The starting design is a 64-residue minibinder with two main helices, the second of which lies across strands and neighboring loops of a bacterial Schlafen AlbA-2 domain-containing protein. All structures and binding outcomes here are computed predictions, not measurements.

Target sequence: MLQESNRIEFKAELNDKLEKEIGAFLNNKEGGVLYIGVDDNGNPVGMPNIDSMQLKIADRIKNNILPSTLGLFDIVTEEIDKVSVVKILISSGLEKPYYIKKQVMSPNGCFTRVGTSSQPMSTARSDEFYRKQIHNTRIGTE

Starting design: SEERRRRLYRILRDAQVDHAEASANLGEVIAAGLGNPQNDRYRSARDAVIRPQIGMKRARELLA

Backbone model:
Amino acid sequence: MLQESNRIEFKAELNDKLEKEIGAFLNNKEGGVLYIGVDDNGNPVGMPNIDSMQLKIADRIKNNILPSTLGLFDIVTEEIDKVSVVKILISSGLEKPYYIKKQVMSPNGCFTRVGTSSQPMSTARSDEFYRKQIHNTRIGTE
Amino acid sequence: SEERRRRLYRILRDAQVDHAEASANLGEVIAAGLGNPQNDRYRSARDAVIRPQIGMKRARELLA
């Protein structure tokens, strides 16, 4: 039976919290794995229309999170106990902090992993990442 | 560009450490007789090896 951790999250279905979870993993030092089609107990429940769902997930990750998520995640279908689920492998981000496009860089738009949950990043911590990002962009722009 | 390169190298070094730790853990899982695809610990250990590789590949592309 799969178990959630600071690096593993389960969702029984695709919902409006996707970007929060992915952003939190991108901000996490070790990245993470998000399963869609797995219930809260770690049991695979599956999902309909897996191919179209994978395209939808990729589109949301690419378009709704900043900075660019290009090359930082992989989406695969995995069979667990003969049930097909979607597994999203997320690396640690290269230009932290990552935030949801509509919620600007603030505690409400930046998330991190605490235990098995995604929680708002503190304002001081997000400001620190933002200052590093601005400094690196100004000096390292090519 | 030099500061971006230093940042990317630092990230690569940290990812290499994470990858080495994950590889050692995968080895322990296999040594414990749990090295099969249906085992949850094996899946988690395998994914922990793969995850840093994704970002490392991207970082190397940006450094090229």
């Amino acid at each position: 039976m799969l178990q959630e951790s600071n690096r593993i999250e389960f969702k029984a279905e695709l919902n409006d919290k996707l970007e929060k979870e992915i952003g939190a993993f991108l901000n996490n030092k070790e990245g993470g794995v998000l399963y869609i089609g797995v219930d809260d107990n770690g049991n695979p429940v599956g999902m309909p229309n897996i191919d179209s769902m994978q395209l939808k997930i990729a589109d949301r990750i690419k378009n709704n999170i900043l900075p660019s998520t290009l090359g930082l995640f992989d989406i695969v279908t995995e069979e667990i106990d003969k049930v097909s689920v979607v597994k999203i492998l997320i690396s640690s981000g290269l230009e932290k902090p990552y935030y949801i496009k509509k919620q600007v860089m603030s505690p409400n738009g930046c998330f991190t992993r605490v235990g098995t949950s995604s929680q708002p990043m503190s304002t001081a911590r997000s400001d620190e990442f933002y200052r590093k990002q601005i400094h690196n962009t100004r000096i390292g722009t090519e | 560009s030099e500061e971006r390169r230093r940042r990317l190298y630092r990230i690569l070094r940290d990812a290499q450490v994470d990858h080495a730790e994950a590889s050692a853990n995968l080895g322990e899982v296999i040594a414990a007789g749990l090295g099969n695809p249906q085992n949850d610990r094996y899946r988690s250990a395998r994914d922990a090896v793969i995850r840093p590789q994704i970002g490392m590949k991207r970082a190397r592309e940006l450094l090229a």

Along helix 2, binder Asp40 hydrogen-bonds to the backbone of target Met1 and Leu2. Binder Arg43 and Arg46 form salt bridges with target Glu78, as binder Asp47 does with target Lys87. Further along, binder Arg51 lies against target Gly32, and binder Ile54 covers a patch around target Leu72 and Leu89. Binder Arg58 and Ala59 gather around target Leu94, joined by Leu8 and Ile11 from helix 1.

The first candidate, R51Q, is predicted to weaken binding greatly. Binder Arg51 hydrogen-bonds to the backbone of target Glu30, although it also sits near the like charge of target Arg7. Glutamine is neutral and shorter, and may lose that bond without offering anything in return. The variant cannot be placed reliably on the target, so this remains an inference.

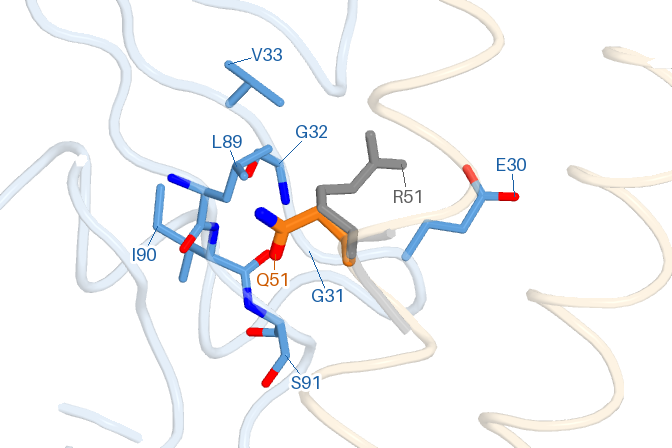
R51Q is overlaid on the starting pose, with the old side chain in gray, the new one in orange and target residues, including Glu30, Gly32 and Leu89, in blue. Only one of the repeated predictions is pictured each time, with dashes for its possible hydrogen bonds; some don't hold up in repeat predictions, and the text doesn't count them.

With R51H/G55S, predicted affinity falls far below that of the start. Histidine lacks arginine's reach toward target Glu30, while serine adds a side chain where binder Gly55 just grazes target Leu72, Ser91 and Leu94. A lost bond or crowding could be responsible, but no dependable binding arrangement emerges to distinguish them.

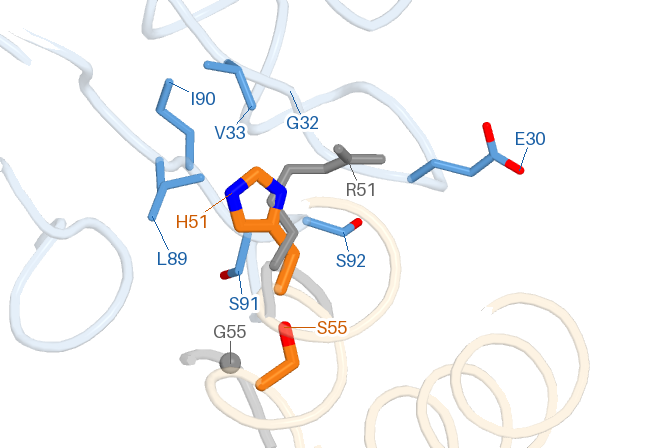
R51H/G55S is laid onto the starting pose beside target Glu30, Gly32, Leu89 and Ser91.

The pair A20P/R51I is strongly disfavored by the calculation. Isoleucine cannot make arginine's side-chain hydrogen bond. Binder Ala20 has no lasting contact with the target, but proline there may disrupt helix 1. The variant's placement is uncertain, and the loss cannot be assigned to isoleucine alone.

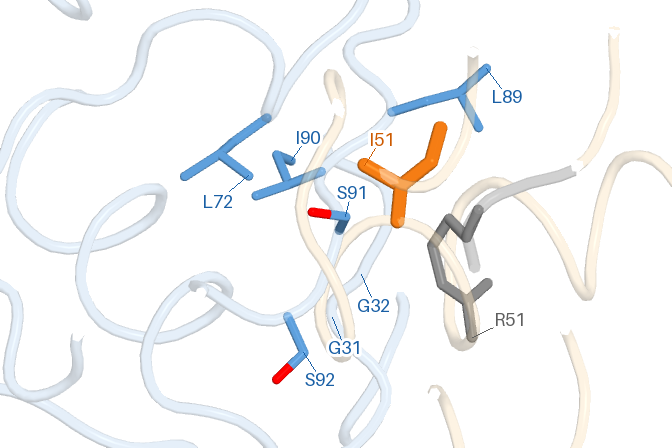
R51I is superimposed on the starting pose near target Gly31, Gly32, Leu72 and Leu89.

The single replacement S44E is expected to enhance affinity greatly, and it becomes the running best. In helix 2, Ser44 only brushes target Ile8, whereas Glu44 rests against it. The longer side chain probably supplies enough hydrocarbon to reach this nonpolar strand residue while leaving its charged tip free to meet water.

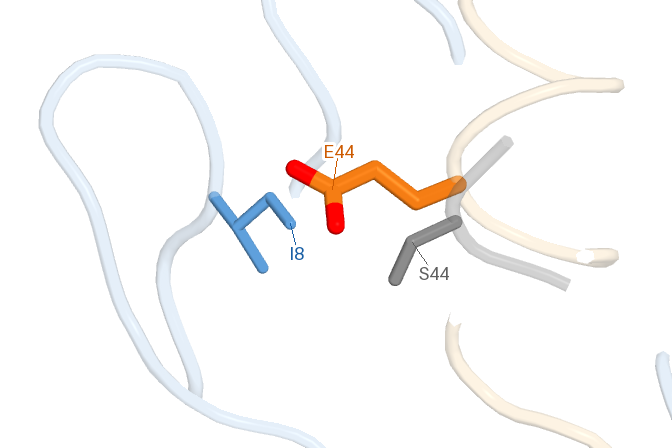
S44E is shown beside target Ile8.

Adding Q38I/D47M to that design sharply lowers predicted affinity. In the running best, binder loop residue Gln38 hydrogen-bonds to the backbone of target Glu79 and Asp81, and binder Asp47 pairs with target Lys87 while touching Val33 and Leu89. Neither nonpolar replacement can keep those polar interactions, which may be why no convincing complex results.

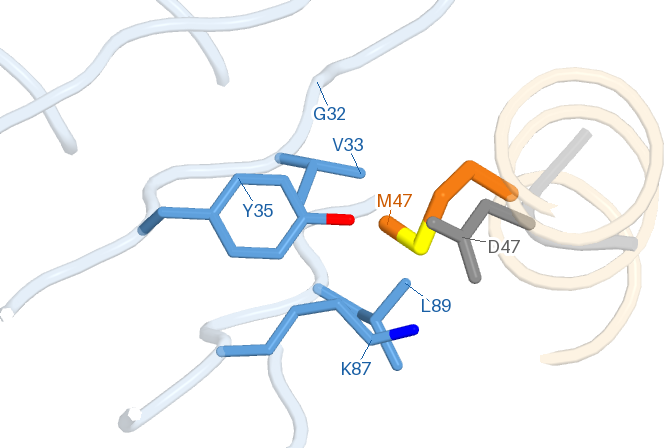
D47M is overlaid on the earlier pose among target Val33, Tyr35, Lys87 and Leu89.

R51Q, this time in the design carrying Glu44, is predicted to weaken binding by a wide margin. Arginine's bond to the backbone of target Glu30 is again given up, and the binder has no well-defined position. The gain at position 44 evidently does not make glutamine acceptable here.

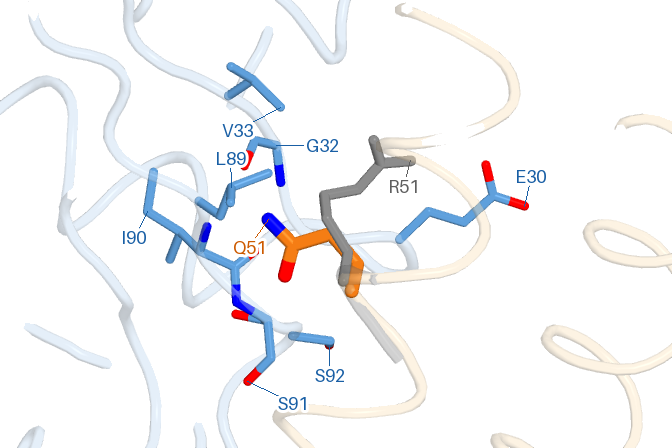
R51Q is laid onto the pose of the Glu44 design near target Glu30, Gly32 and Leu89.

Predicted affinity rises steeply with Y9Q/R51V, and both replacements are carried forward. Binder Val51 gives up the bond to target Glu30 and settles against target Gly31 and Leu89, also removing a positive charge from the vicinity of target Arg7. Position 9 in helix 1 makes no persistent contact as either residue, so valine is the likelier cause, though it is not tested alone. Charge relief cannot be the whole story, since glutamine also provides it. A compact nonpolar fit seems more plausible, with the earlier isoleucine either too large or undermined by its accompanying proline.

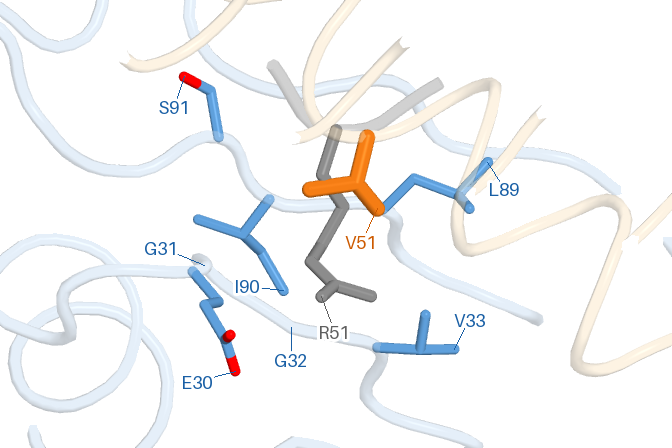
R51V is shown with target Glu30, Gly31, Gly32 and Leu89.

R43Y/R58E is expected to reduce affinity severely against the new running best. Binder Tyr43 only skims target Glu78, where arginine makes a salt bridge. Binder Glu58 still lies against target Gly71, Leu72 and Leu94 but cannot donate arginine's hydrogen bond to the Leu70 backbone. The bonds from binder Gln38 also disappear, and a new salt bridge from binder Arg7 to target Glu95 apparently does not compensate.

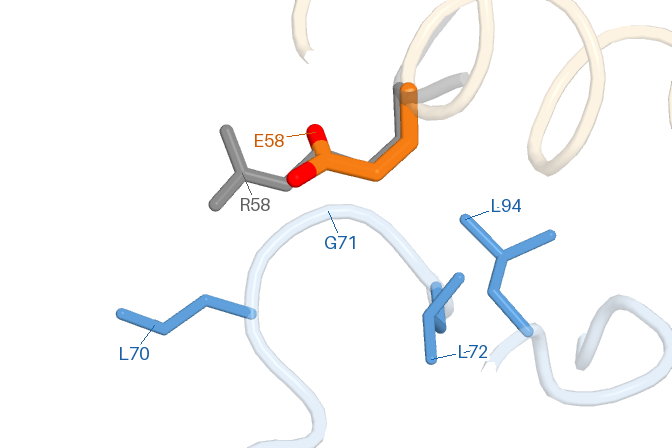
R58E appears beside target Leu70, Gly71, Leu72 and Leu94.

The candidate D47A/G55N is heavily disfavored by the calculation. Alanine removes the salt bridge to target Lys87 and most of the side chain that meets Val33 and Leu89. Asparagine may crowd the spot where binder Gly55 approaches target Ser91 and Leu94. Without a trustworthy structure, either explanation is tentative.

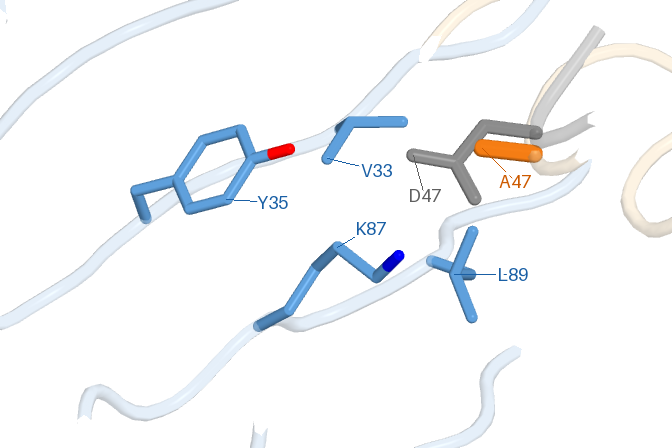
D47A is superimposed on the earlier pose with target Val33, Tyr35, Lys87 and Leu89.

On its own, D47T is predicted to weaken binding. Threonine keeps contact with target Val33 and Lys87, but it loses Leu89 and exchanges the salt bridge for a hydrogen bond. This isolates position 47 and suggests that a negative charge suits the target lysine better than a neutral hydroxyl does.

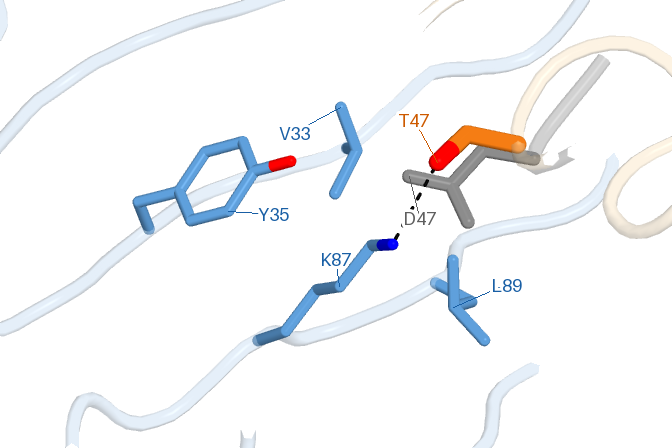
D47T is shown among target Val33, Tyr35, Lys87 and Leu89.

L34E/R58K leaves predicted affinity about the same, so the running best stands. Binder position 34 lies in a loop and does not engage the target before or after. Binder Lys58 loses the bond to target Leu70 yet still lines Gly71, Leu72 and Leu94, hinting that this packing matters more than the bond.

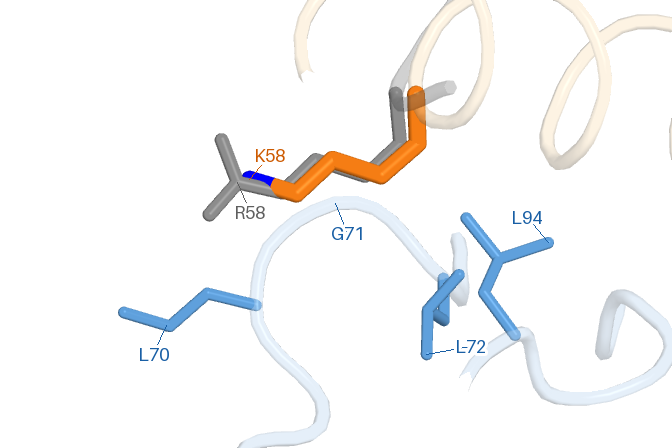
R58K is drawn with target Leu70, Gly71, Leu72 and Leu94.

For R58Y/L62H, predicted affinity falls. Binder Tyr58 touches the same target residues as lysine does, while His62 loses leucine's light contact with target Leu94. Binder Ala59 also parts from Leu94, although binder Asp47 gains a hydrogen bond to target Tyr35. The end of helix 2 may fit less closely around Leu94, through either replacement.

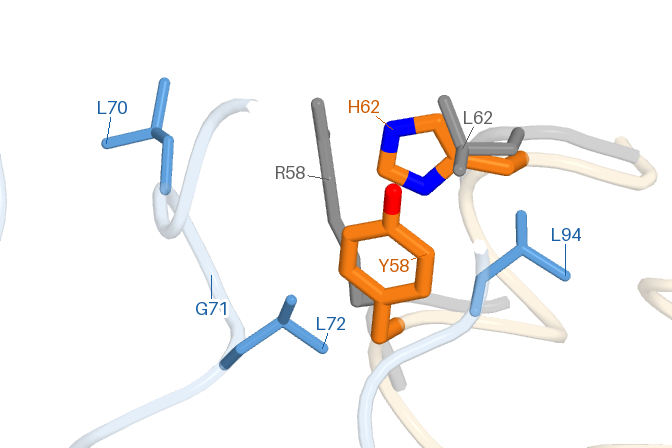
R58Y/L62H is shown near target Leu70, Gly71, Leu72 and Leu94.

The combination I11L/Q38Y is neither favored nor disfavored by the calculation and is not kept. Binder Leu11 takes over isoleucine's contact with target Leu94. Binder Tyr38 loses the backbone bonds to target Glu79 and Asp81, which therefore look dispensable. That points toward D47M as the more damaging half of Q38I/D47M.

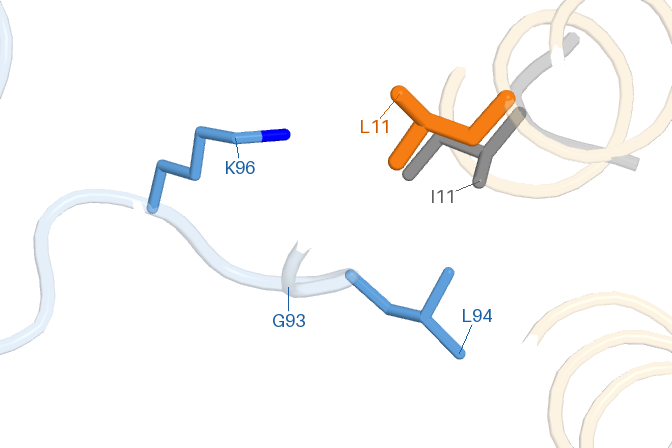
I11L appears with target Gly93, Leu94 and Lys96.

D18R/E44W has little effect on expected affinity, and the running best is unchanged. In helix 1, Arg18 turns a glancing contact into packing against target Lys29 and Glu30, with a hydrogen bond to the Lys29 backbone. Binder Trp44 covers target Ile8 as glutamate does, and binder Arg7 pairs with target Glu95. The contacts do not explain why these additions bring no gain.

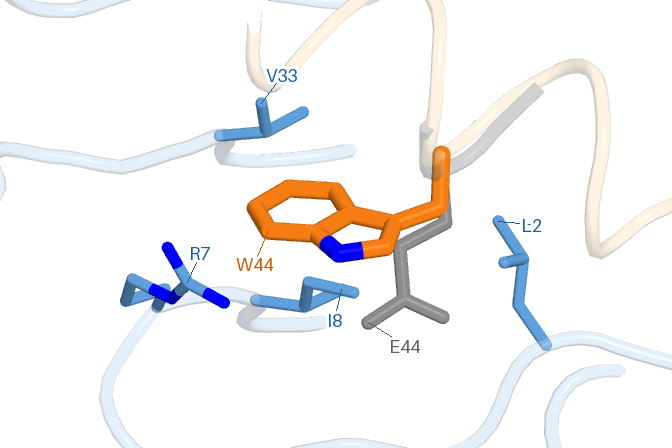
E44W is shown with target Leu2, Arg7, Ile8 and Val33.

I11G/A15L is predicted to strengthen binding and becomes the running best. Binder Gly11 retains only a trace of isoleucine's contact with target Leu94. One helical turn along, Leu15 lightly reaches target Ser91, Ser92 and Leu94, which alanine does not. Binder Ile54 picks up target Phe73, while binder Gln38 loses its backbone bonds and binder Arg43 leaves target Ile80. Moving bulk along helix 1 may let the binder seat differently, but these mixed changes give no clear explanation.

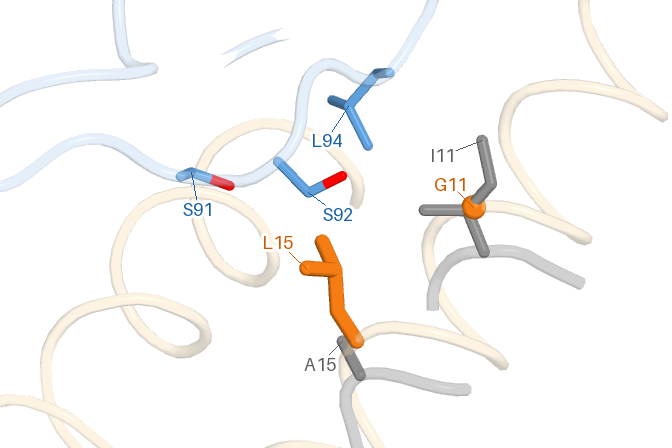
I11G/A15L is drawn beside target Ser91, Ser92 and Leu94.

With R58L, predicted affinity holds roughly level, and arginine stays. Leucine drops the hydrogen bond to target Leu70 but maintains contact with Gly71, Leu72 and Leu94. Neither that bond nor a positive charge seems necessary here, so the large loss with R43Y/R58E more likely reflects the change at position 43, the negative charge at 58, or both.

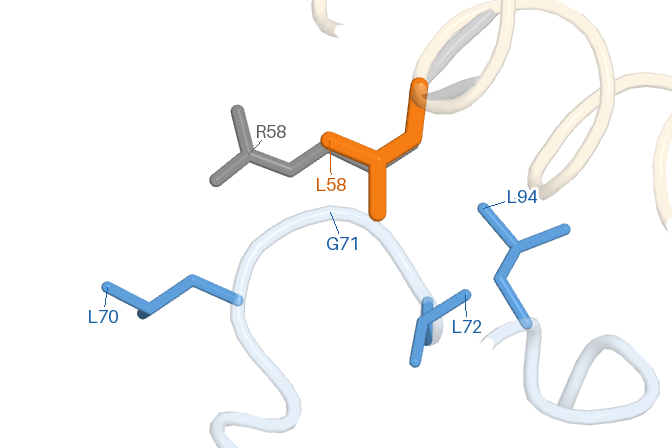
R58L is shown against target Leu70, Gly71, Leu72 and Leu94.

The replacement D18S makes no appreciable difference to predicted binding and is not carried forward. In the running best, binder Asp18 forms a salt bridge with target Lys29, which serine scarcely reaches. Elsewhere, binder Glu44 pairs with target Arg7 and binder Val51 regains target Gly31, while binder Glu21 nears the like charge of target Glu30 and binder Arg43 loses packing with target Glu78. These shifts may cancel, or the original bridge may contribute little.

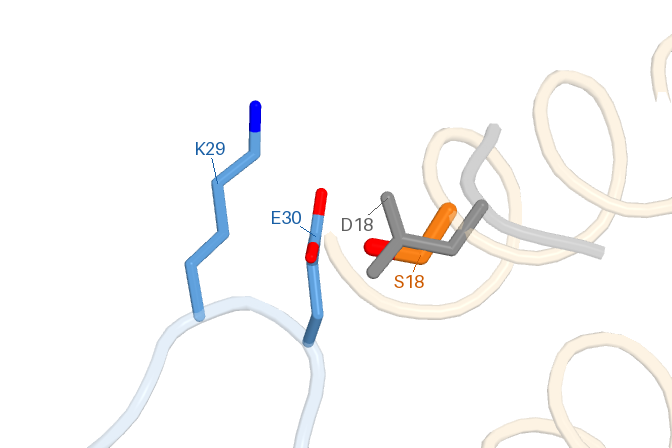
D18S appears next to target Lys29 and Glu30.

The best design overall carries Y9Q/I11G/A15L/S44E/R51V. Its interface is modelled with confidence, and its predicted affinity is far above that of the start.

Final design: SEERRRRLQRGLRDLQVDHAEASANLGEVIAAGLGNPQNDRYREARDAVIVPQIGMKRARELLA

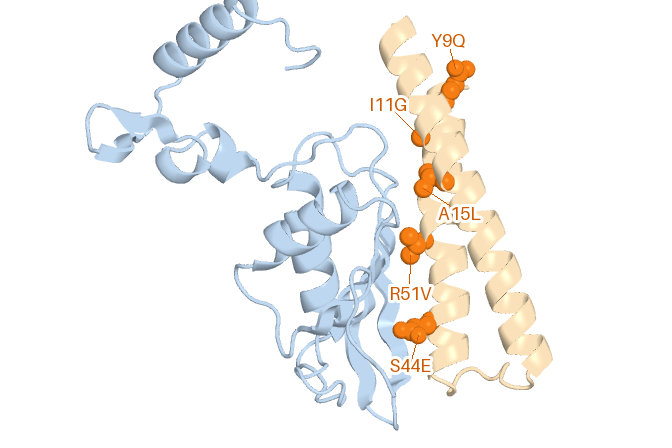
The whole final complex is shown with the target in pale blue, the binder in pale orange and the side chains that differ from the start as orange spheres.

The predictions favor a binder whose helix 2 lays nonpolar surface on the target's strands and matches the charges beside them. That means an acidic residue at position 47 for target Lys87, a side chain at 44 long enough to reach target Ile8, as glutamate and tryptophan are, and probably a compact valine at 51 against target Leu89. Arginine at 43 appears worth keeping opposite target Glu78. Binder Asp40, at the target's amino terminus, and Ile54, on the patch around target Leu72, also carry the interface, though neither is varied.

Around target Leu94, the predictions favor close packing, supplied by binder Leu8, Ala59 and an arginine, lysine or leucine at 58, with glycine at 11 and leucine at 15 taken as a pair. The clearest things to avoid are glutamine at 51 and loss of the aspartate at 47. Larger residues in place of binder Gly55, proline within helix 1, histidine or isoleucine at 51, and glutamate or tyrosine at 58 also warrant caution, although each is disfavored only alongside another replacement.